# Antibody Fv variants against programmed cell death protein 5

Target, programmed cell death protein 5 (residues unprefixed): NPTFNVCLTFPYREAEIRNTILAQVLDQAARARLSNLALVKPDKAKAVENYLIQMARFGQLAGKVSEQGLIEILEKVSQQTEKKTTVKFNRRKVLDSDEEDDY

Starting Fv (heavy chain H: and light chain L:, each numbered sequentially): VH: QVQLVQSGAEMKKPGASVKVSCKASGYTFISYFMHWVRQAPGQGLEWMGWIQPLLGETNYAQKFQDWVTMTRDTSINTAYMELRLRSDDTAVYYCARDNMESVVPSLADWGQGTLVTVSS VL: DIQMTQSPSFLSASVGDRVTITCRASQGISDYLAWYQQKPGKAPKLLIYAADNLQRGVPSRFGGSGSGTEFTLTISSLQPEDFATYYCQQTYSLPFTFGPGTKVEIK

Predicted structure:
């Protein structure tokens, strides 16, 4: 009896529901960008996913979110993080300056 | 482990304001909505509203609209609830983290509560 | 606003008894219902989410059922530590509303 299905009932169904909602509220390009972000910065991607799911559930999204709309959300998150003044003026001379603003 | 640690008890007069803090640890603060729920002595639970810490957006129960302000400071993982107090606002005020692991909302983790006593 | 009611308001039962608490919503809320336990002087603790899903760390003697407008919380074998007040909450529409609570005392 220990069928594969018993172990997968809750997490599999929940993941499918989440993916269905995200597919309805994000255009295809936005969805792809968020999926790629999840590979690199899973906490940030999760924060945005949770935000979108709740806002969609309660009718607080103004339509389907485009890739540009997602970029704007991600930019606001990065700006809030950088308000901690961890950025220094002269550090731009290093190569890592080309990786600012994670998406 | 998820922890929500709230500020200490307050005693206030009607017309004053109180600002209760809720410091979060053990999870990614911006990923989860934070709710505020109150409980008057001997009474049931009353949902006051939520704040989304990512962008700071809020939703308040109509009863508290114009009286409550919910904010957060993402640099110290802290949510705040400020309330302009009336004589019937004596209660324990709780912060609670939304369970975003399910699309069906629920309040999985709770702060210890902050007693606010309003007396003339 | 969706109004939530609970019955009974108060019950007294013996250790080992099966206890059932009912929660009703003033309109359909699908499975958007949570159950909480609150012991005196403590914050509420989530027991059940989405009507019938047991929260991690909650003993298996607790179970939930129902959908639409009528929901039940069942304790299959009441233990001394289950003396508490139990609240349901709908999370279908804002504002999220709680039931008035059911106080469970051990005989």
């Amino acid at each position: 009896n220990p069928t594969f299905n018993v172990c997968l009932t809750f997490p599999y169904r929940e993941a499918e529901i989440r993916n269905t909602i995200l597919a309805q509220v994000l255009d295809q390009a936005a969805r792809a960008r968020l999926s790629n972000l999840a590979l690199v910065k899973p906490d940030k991607a999760k924060a945005v996913e949770n935000y979108l799911i709740q806002m969609a559930r309660f009718g607080q999204l103004a339509g389907k979110v485009s890739e540009q709309g997602l970029i704007e959300i991600l930019e606001k998150v990065s700006q809030q993080t950088e308000k901690k003044t961890t950025v220094k003026f002269n550090r731009r001379k290093v190569l890592d300056s080309d990786e600012e603003d994670d998406y | 482990q998820v922890q929500l640690v709230q500020s200490g008890a307050e005693m206030k007069k009607p017309g004053a304001s109180v600002k209760v803090s809720c410091k979060a640890s053990g999870y990614t603060f911006i990923s989860y909505f934070m709710h505020w729920v109150r409980q008057a002595p001997g009474q049931g639970l009353e949902w006051m509203g939520w704040i989304q810490p990512l962008l700071g957006e809020t939703n308040y129960a109509q009863k508290f609209q114009d009286w409550v302000t919910m904010t957060r400071d993402t640099s110290i993982n802290t949510a705040y609830m400020e309330l302009r107090l009336r004589s019937d606002d004596t209660a324990v005020y709780y912060c609670a983290r939304d369970n975003m692991e399910s699309v069906v909302p629920s309040l999985a983790d709770w702060g210890q509560g902050t007693l606010v006593t309003v007396s003339s | 606003d969706i109004q939530m009611t609970q019955s009974p308001s108060f019950l007294s039962a013996s250790v080992g008894d099966r206890v059932t608490i009912t929660c009703r919503a003033s309109q359909g809320i699908s499975d958007y219902l949570a159950w909480y336990q609150q012991k005196p002087g403590k914050a509420p603790k989530l027991l059940i989410y989405a009507a019938d899903n047991l929260q991690r760390g909650v003993p298996s003697r607790f179970g939930g059922s129902g959908s639409g407008t009528e929901f039940t919380l069942t304790i299959s074998s009441l233990q001394p530590e289950d003396f508490a007040t139990y609240y349901c909450q709908q999370t279908y529409s804002l504002p999220f509303t709680f039931g008035p609570g059911t106080k469970v005392e051990i005989k």

All structures and changes in binding here are computational predictions, and none has been checked by experiment.

## CDR-H1, CDR-H2 and light-chain position 94

The first mutant combines H:Ser31 to Leu with H:Leu54 to Trp. The serine hydrogen-bonds to Asn50 and the Asp43 backbone, while the leucine nestles among Ala47, Val48, Tyr51 and Val77. The pair underperforms the starting design in silico. No reliable pose emerges, though crowding by the larger side chains is plausible.

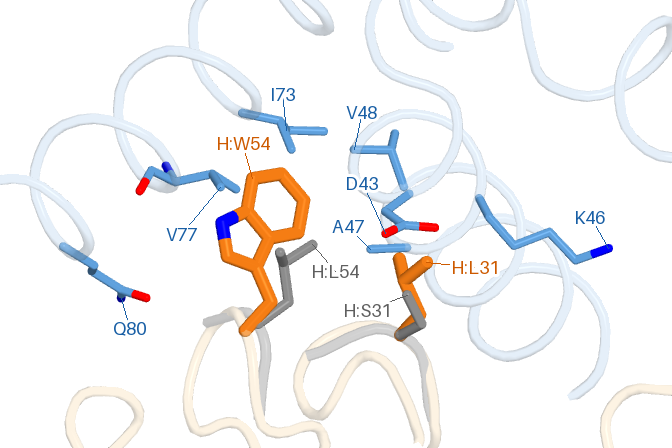
H:Ser31 to Leu and H:Leu54 to Trp, overlaid on the earlier pose near Asp43, Ala47 and Val77, with old side chains gray, new ones orange and target residues blue. These views use one predicted model apiece and draw its polar contacts as dashes; some don't hold up in repeat predictions, and the text doesn't count them.

Next, H:Leu54 to Glu alters the same hydrophobic contact, and L:Leu94 to Phe changes a CDR-L3 residue resting against Phe58. This mutant underperforms badly in silico. Its pose is uncertain too, but a carboxylate would probably be costly to bury among nonpolar side chains.

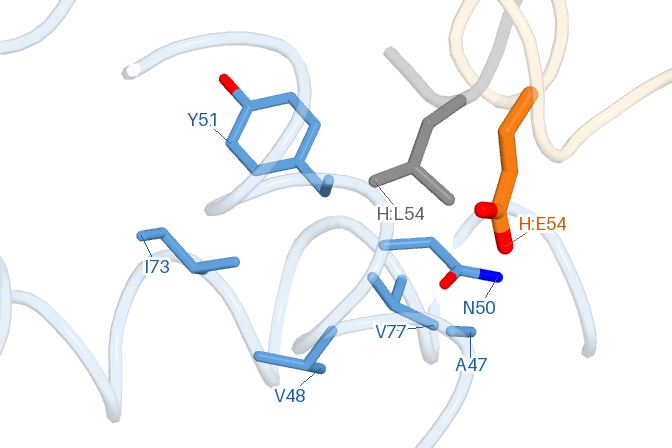
H:Leu54 to Glu, with Ala47, Val48, Tyr51 and Val77.

H:Gln52 to Trp and H:Leu55 to Glu replace two neighbors of Tyr51, the leucine also reaching Lys76. In silico, the mutant underperforms by a wide margin. Without a trustworthy pose, added bulk and lost hydrophobic contact cannot be told apart as causes.

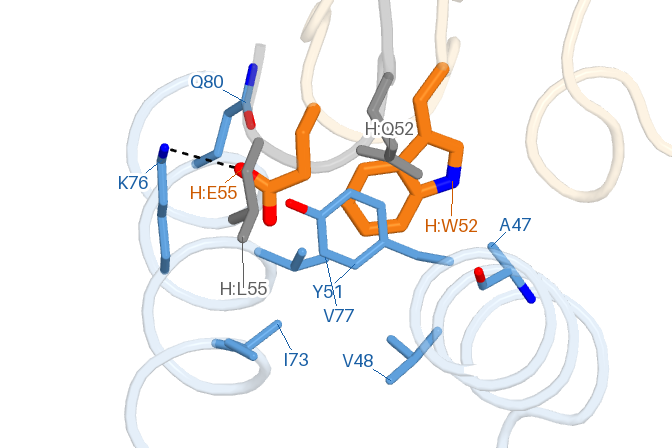
H:Gln52 to Trp and H:Leu55 to Glu, with Tyr51, Lys76 and Val77.

H:Ser31 to Gly removes the hydroxyl that bonds to Asp43, and L:Leu94 to Ile reshapes the contact with Phe58. The result is level with the starting design in silico. Glycine keeps the backbone bond to Asn50, while isoleucine finds no stable partner, so neither original side chain seems essential.

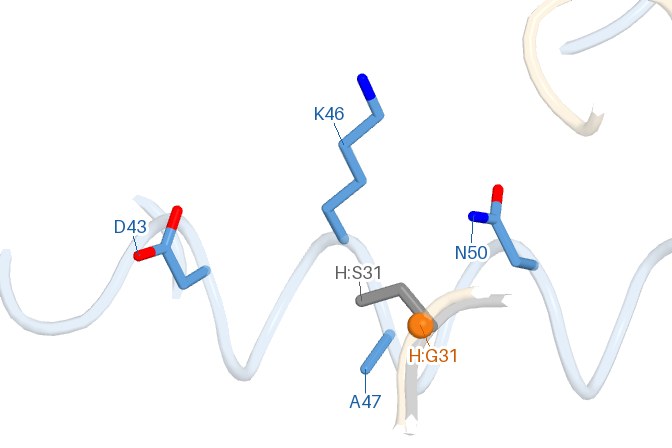
H:Ser31 to Gly, with Asp43, Ala47 and Asn50.

In CDR-H1, H:Tyr32 to His changes a residue with no lasting target contact, and H:Phe33 to Ile changes one lying against Gln54. This mutant strongly outperforms the starting design in silico and becomes the current lead. The pose shifts: H:Ile33 touches Gln54, Met55 and Phe58, the backbones of H:Ser31 and H:Ile33 bond to Gln54, and H:Asp98 gains a salt bridge to Arg57. The histidine only grazes the target. A smaller side chain at H:33 may let the helix settle closer, although the two replacements are not separated here.

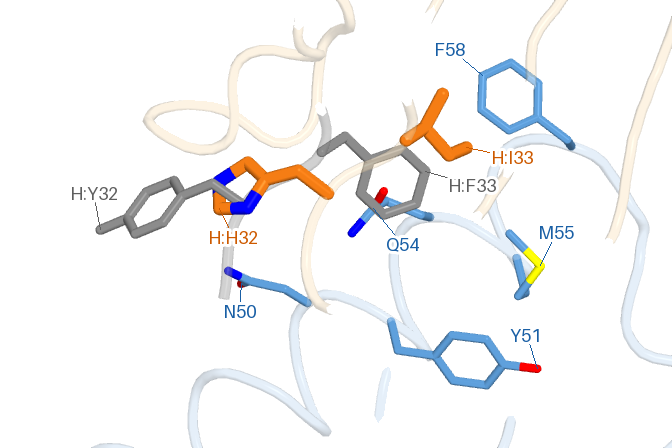
H:Tyr32 to His and H:Phe33 to Ile, with Asn50, Gln54, Met55 and Phe58.

H:Ile30 to Val shortens a side chain now touching Val77 and Gln80, and H:Ser31 to Met lengthens one beside Ala47. Together they underperform the current lead in silico. Methionine adds contacts with Lys46 and Asn50, but valine loses its hold on the target and H:Met100 leaves Ile53. The losses apparently outweigh the gains.

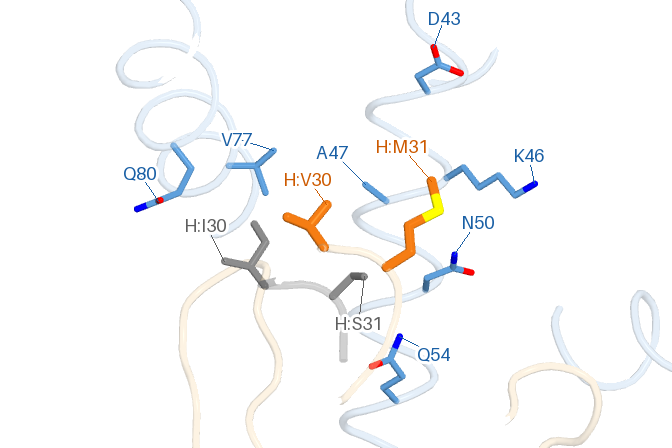
H:Ile30 to Val and H:Ser31 to Met, with Lys46, Ala47, Asn50, Val77 and Gln80.

## CDR-H3 and the surface around Arg57

H:Val103 to Tyr comes with H:Val104 to Ile. H:Val103 touches Ile17 and Ile21 and makes backbone bonds to Glu14 and Arg57, whereas H:Val104 just brushes Arg57. The mutant outperforms in silico, and both replacements join the current lead. Tyrosine keeps those interactions and also lies against Ile53 and Arg57, while isoleucine has no persistent contact. The ring probably fills space that valine leaves empty.

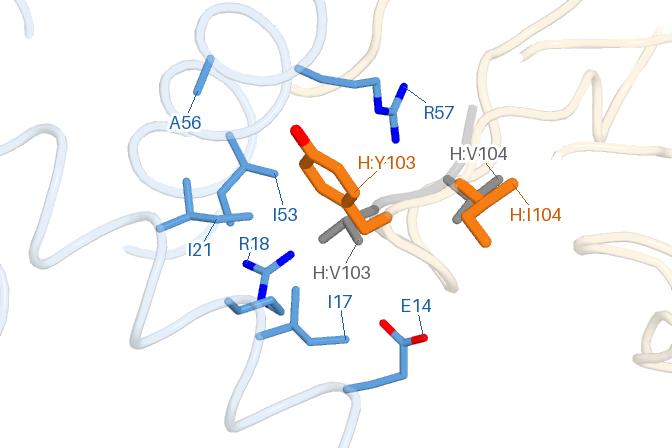
H:Val103 to Tyr and H:Val104 to Ile, with Glu14, Ile17, Ile21, Ile53 and Arg57.

H:Asp98 to Phe and H:Pro105 to Tyr replace, respectively, the salt-bridge partner of Arg57 and a proline resting against it. In silico, this combination underperforms. Phenylalanine reaches Phe58, but the salt bridge disappears, H:Trp50 loses Phe58, and the new tyrosine makes no steady contact. Losing the charge pair is a likely cost, and removing proline may loosen the loop.

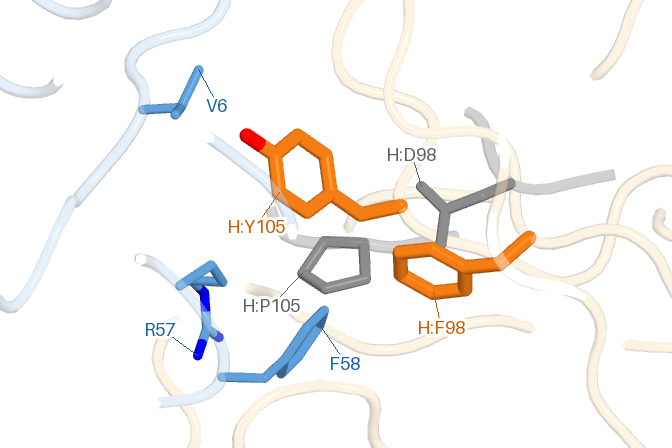
H:Asp98 to Phe and H:Pro105 to Tyr, with Val6, Arg57 and Phe58.

Another mutant pairs H:Ser102 to Ala, at a residue whose backbone bonds to Arg57, with L:Leu94 to Ile, beside Phe58. It matches the current lead in silico and is not kept. Alanine preserves the backbone bond, suggesting that the hydroxyl is dispensable. Isoleucine again loses Phe58, and the shifted pose trades CDR-H1 bonds to Gln54 for contacts elsewhere.

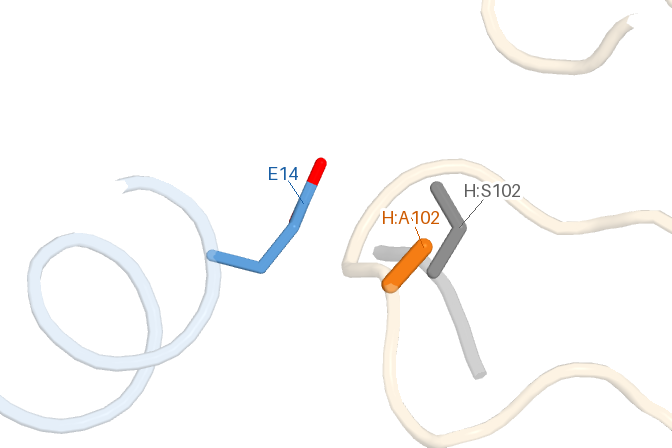
H:Ser102 to Ala, with Glu14.

## The helix face from Ala47 to Phe58

H:Ser31 to Leu returns, now with H:Leu54 to Tyr. In the current lead, the serine touches Ala47 and bonds through its backbone to Gln54, while H:Leu54 contacts Tyr51, Val77 and Gln80. The mutant underperforms severely in silico. The pose moves, tyrosine retains only Val77, and both CDR-H1 backbone bonds to Gln54 vanish. The extra bulk may push the loops out of register with the helix.

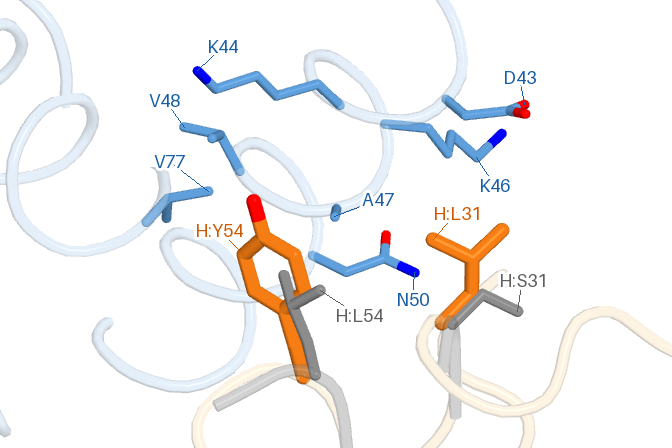
H:Ser31 to Leu and H:Leu54 to Tyr, with the old binder overlaid on the new pose near Lys46, Ala47, Asn50 and Val77.

H:Ser31 to Val, again beside Ala47, is combined with H:Pro105 to Asp, next to Arg57. This pairing underperforms in silico. Aspartate does form a salt bridge with Arg57, but the pose shifts, the backbone bond from H:31 moves to Asn50, and H:Ile33 loses Phe58 and its bond to Gln54. The new charge pair seems insufficient to pay for that rearrangement.

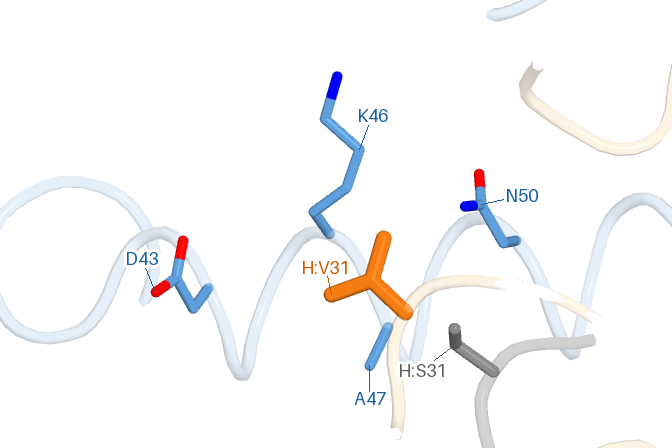
H:Ser31 to Val, with Asp43, Lys46, Ala47 and Asn50.

H:Gln52 to Glu adds a charge beside Tyr51 and Met55, and L:Leu94 to Tyr puts a phenol where leucine meets Phe58. The mutant outperforms in silico and takes over as the current lead. Glutamate keeps the same neighbors, while tyrosine hydrogen-bonds to Gln60 and the Phe58 backbone. In the adjusted pose, H:Ser31 bonds to Asn50 and H:His35 reaches Phe58, though H:Ile33 loses its bond to Gln54. The tyrosine's polar contacts are an attractive explanation, but neither replacement is tested alone.

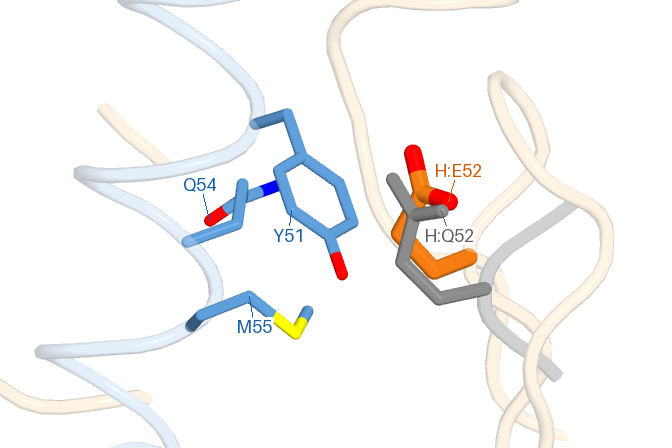
H:Gln52 to Glu, with Tyr51, Gln54 and Met55.

## CDR-H1 and the tip of CDR-H3

H:His32 to Tyr and H:Ile104 to Val restore starting residues at positions that only skim Gln54 and Arg57, respectively. Performance in silico is essentially unchanged, and the current lead stays. Both side chains remain peripheral, which suggests that H:Ile33 and H:Tyr103 account for most of the earlier gains.

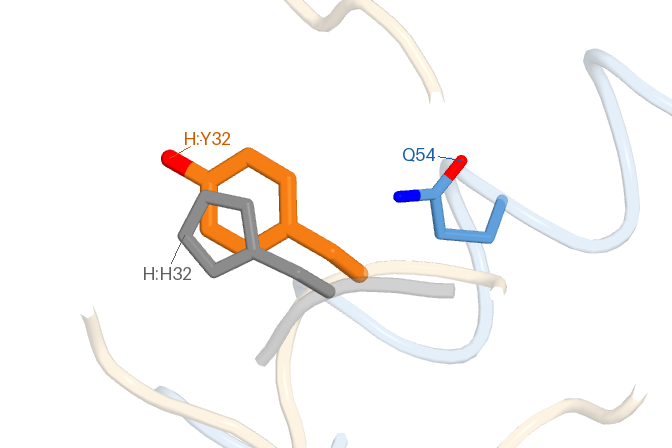
H:His32 to Tyr, with Gln54.

H:Ser31 to Leu removes the hydroxyl now bonded to Asn50, and H:Pro105 to Tyr replaces a ring now lying against Phe58. In silico, the mutant underperforms heavily. No dependable pose is available to explain this, although both replacements also appear in earlier mutants that lose ground.

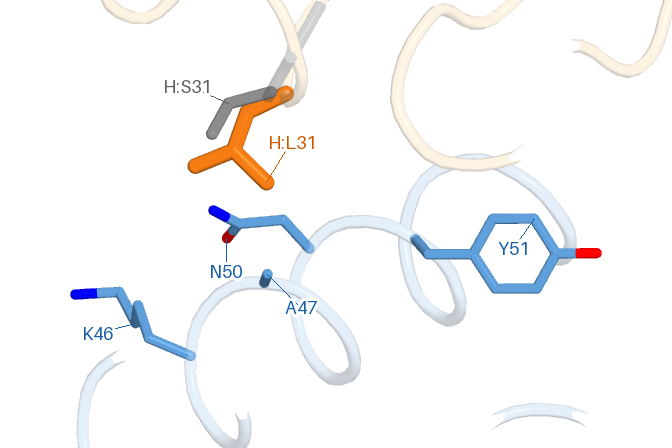
H:Ser31 to Leu, overlaid on the earlier pose near Lys46, Ala47, Asn50 and Tyr51.

H:Leu54 to Gln makes the contact with Ala47, Tyr51 and Val77 polar, and H:Tyr103 to Thr removes a ring that touches Val6, Leu8, Ile21 and Arg57 and bonds to the Ala56 backbone. This mutant underperforms in silico. Glutamine bonds to the Ala47 backbone but loses Tyr51 and Val77, and threonine keeps only the backbone bond to Arg57. Reduced hydrophobic contact at both sites is the likely cause.

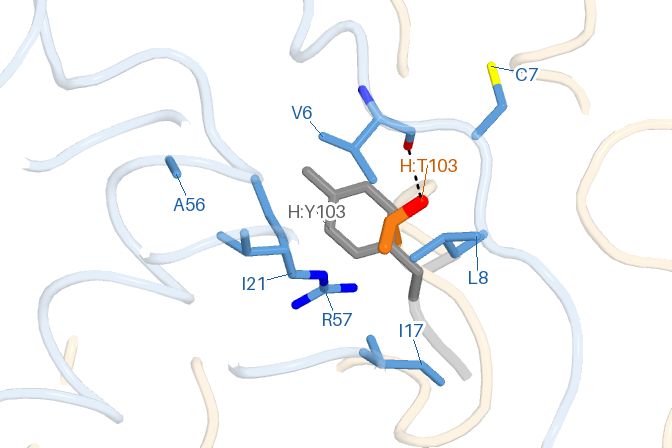
H:Tyr103 to Thr, with Val6, Leu8, Ile21, Ala56 and Arg57.

## What the target wants from a binder

The best design overall carries H:Tyr32 to His, H:Phe33 to Ile, H:Gln52 to Glu, H:Val103 to Tyr, H:Val104 to Ile and L:Leu94 to Tyr. It far outperforms the starting design in silico, with a confidently modelled interface.

Final Fv: VH: QVQLVQSGAEMKKPGASVKVSCKASGYTFISHIMHWVRQAPGQGLEWMGWIEPLLGETNYAQKFQDWVTMTRDTSINTAYMELRLRSDDTAVYYCARDNMESYIPSLADWGQGTLVTVSS VL: DIQMTQSPSFLSASVGDRVTITCRASQGISDYLAWYQQKPGKAPKLLIYAADNLQRGVPSRFGGSGSGTEFTLTISSLQPEDFATYYCQQTYSYPFTFGPGTKVEIK

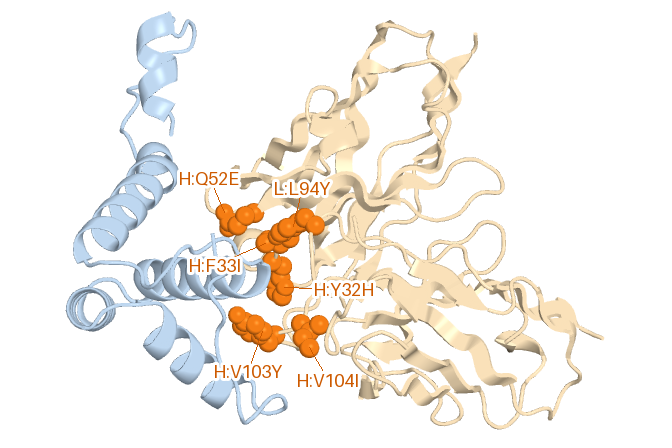
The whole final complex, with the target pale blue, the binder pale orange and side chains that differ from the start as orange spheres.

The predictions favor aliphatic side chains along the target's helices: H:Ile33 against Gln54 and Phe58, and H:Leu54 and H:Leu55 against Tyr51 and Val77. Around Arg57, they favor an acidic H:Asp98, backbone hydrogen bonds from CDR-H3, and an aromatic H:Tyr103 reaching Val6, Leu8 and Ile21. Phe58 is surrounded by binder side chains, including H:Trp50 and H:Pro105, and L:Tyr94 adds hydrogen bonds to its backbone and to Gln60. H:31 appears to suit a small residue, while H:32, H:102 and H:104 tolerate the conservative changes tried.

The predictions disfavor larger hydrophobic residues at H:31, aromatic or polar substitutes for H:Leu54, and giving up H:Asp98 or H:Pro105. Each of these comes from paired replacements, so the cost of any single one remains an inference.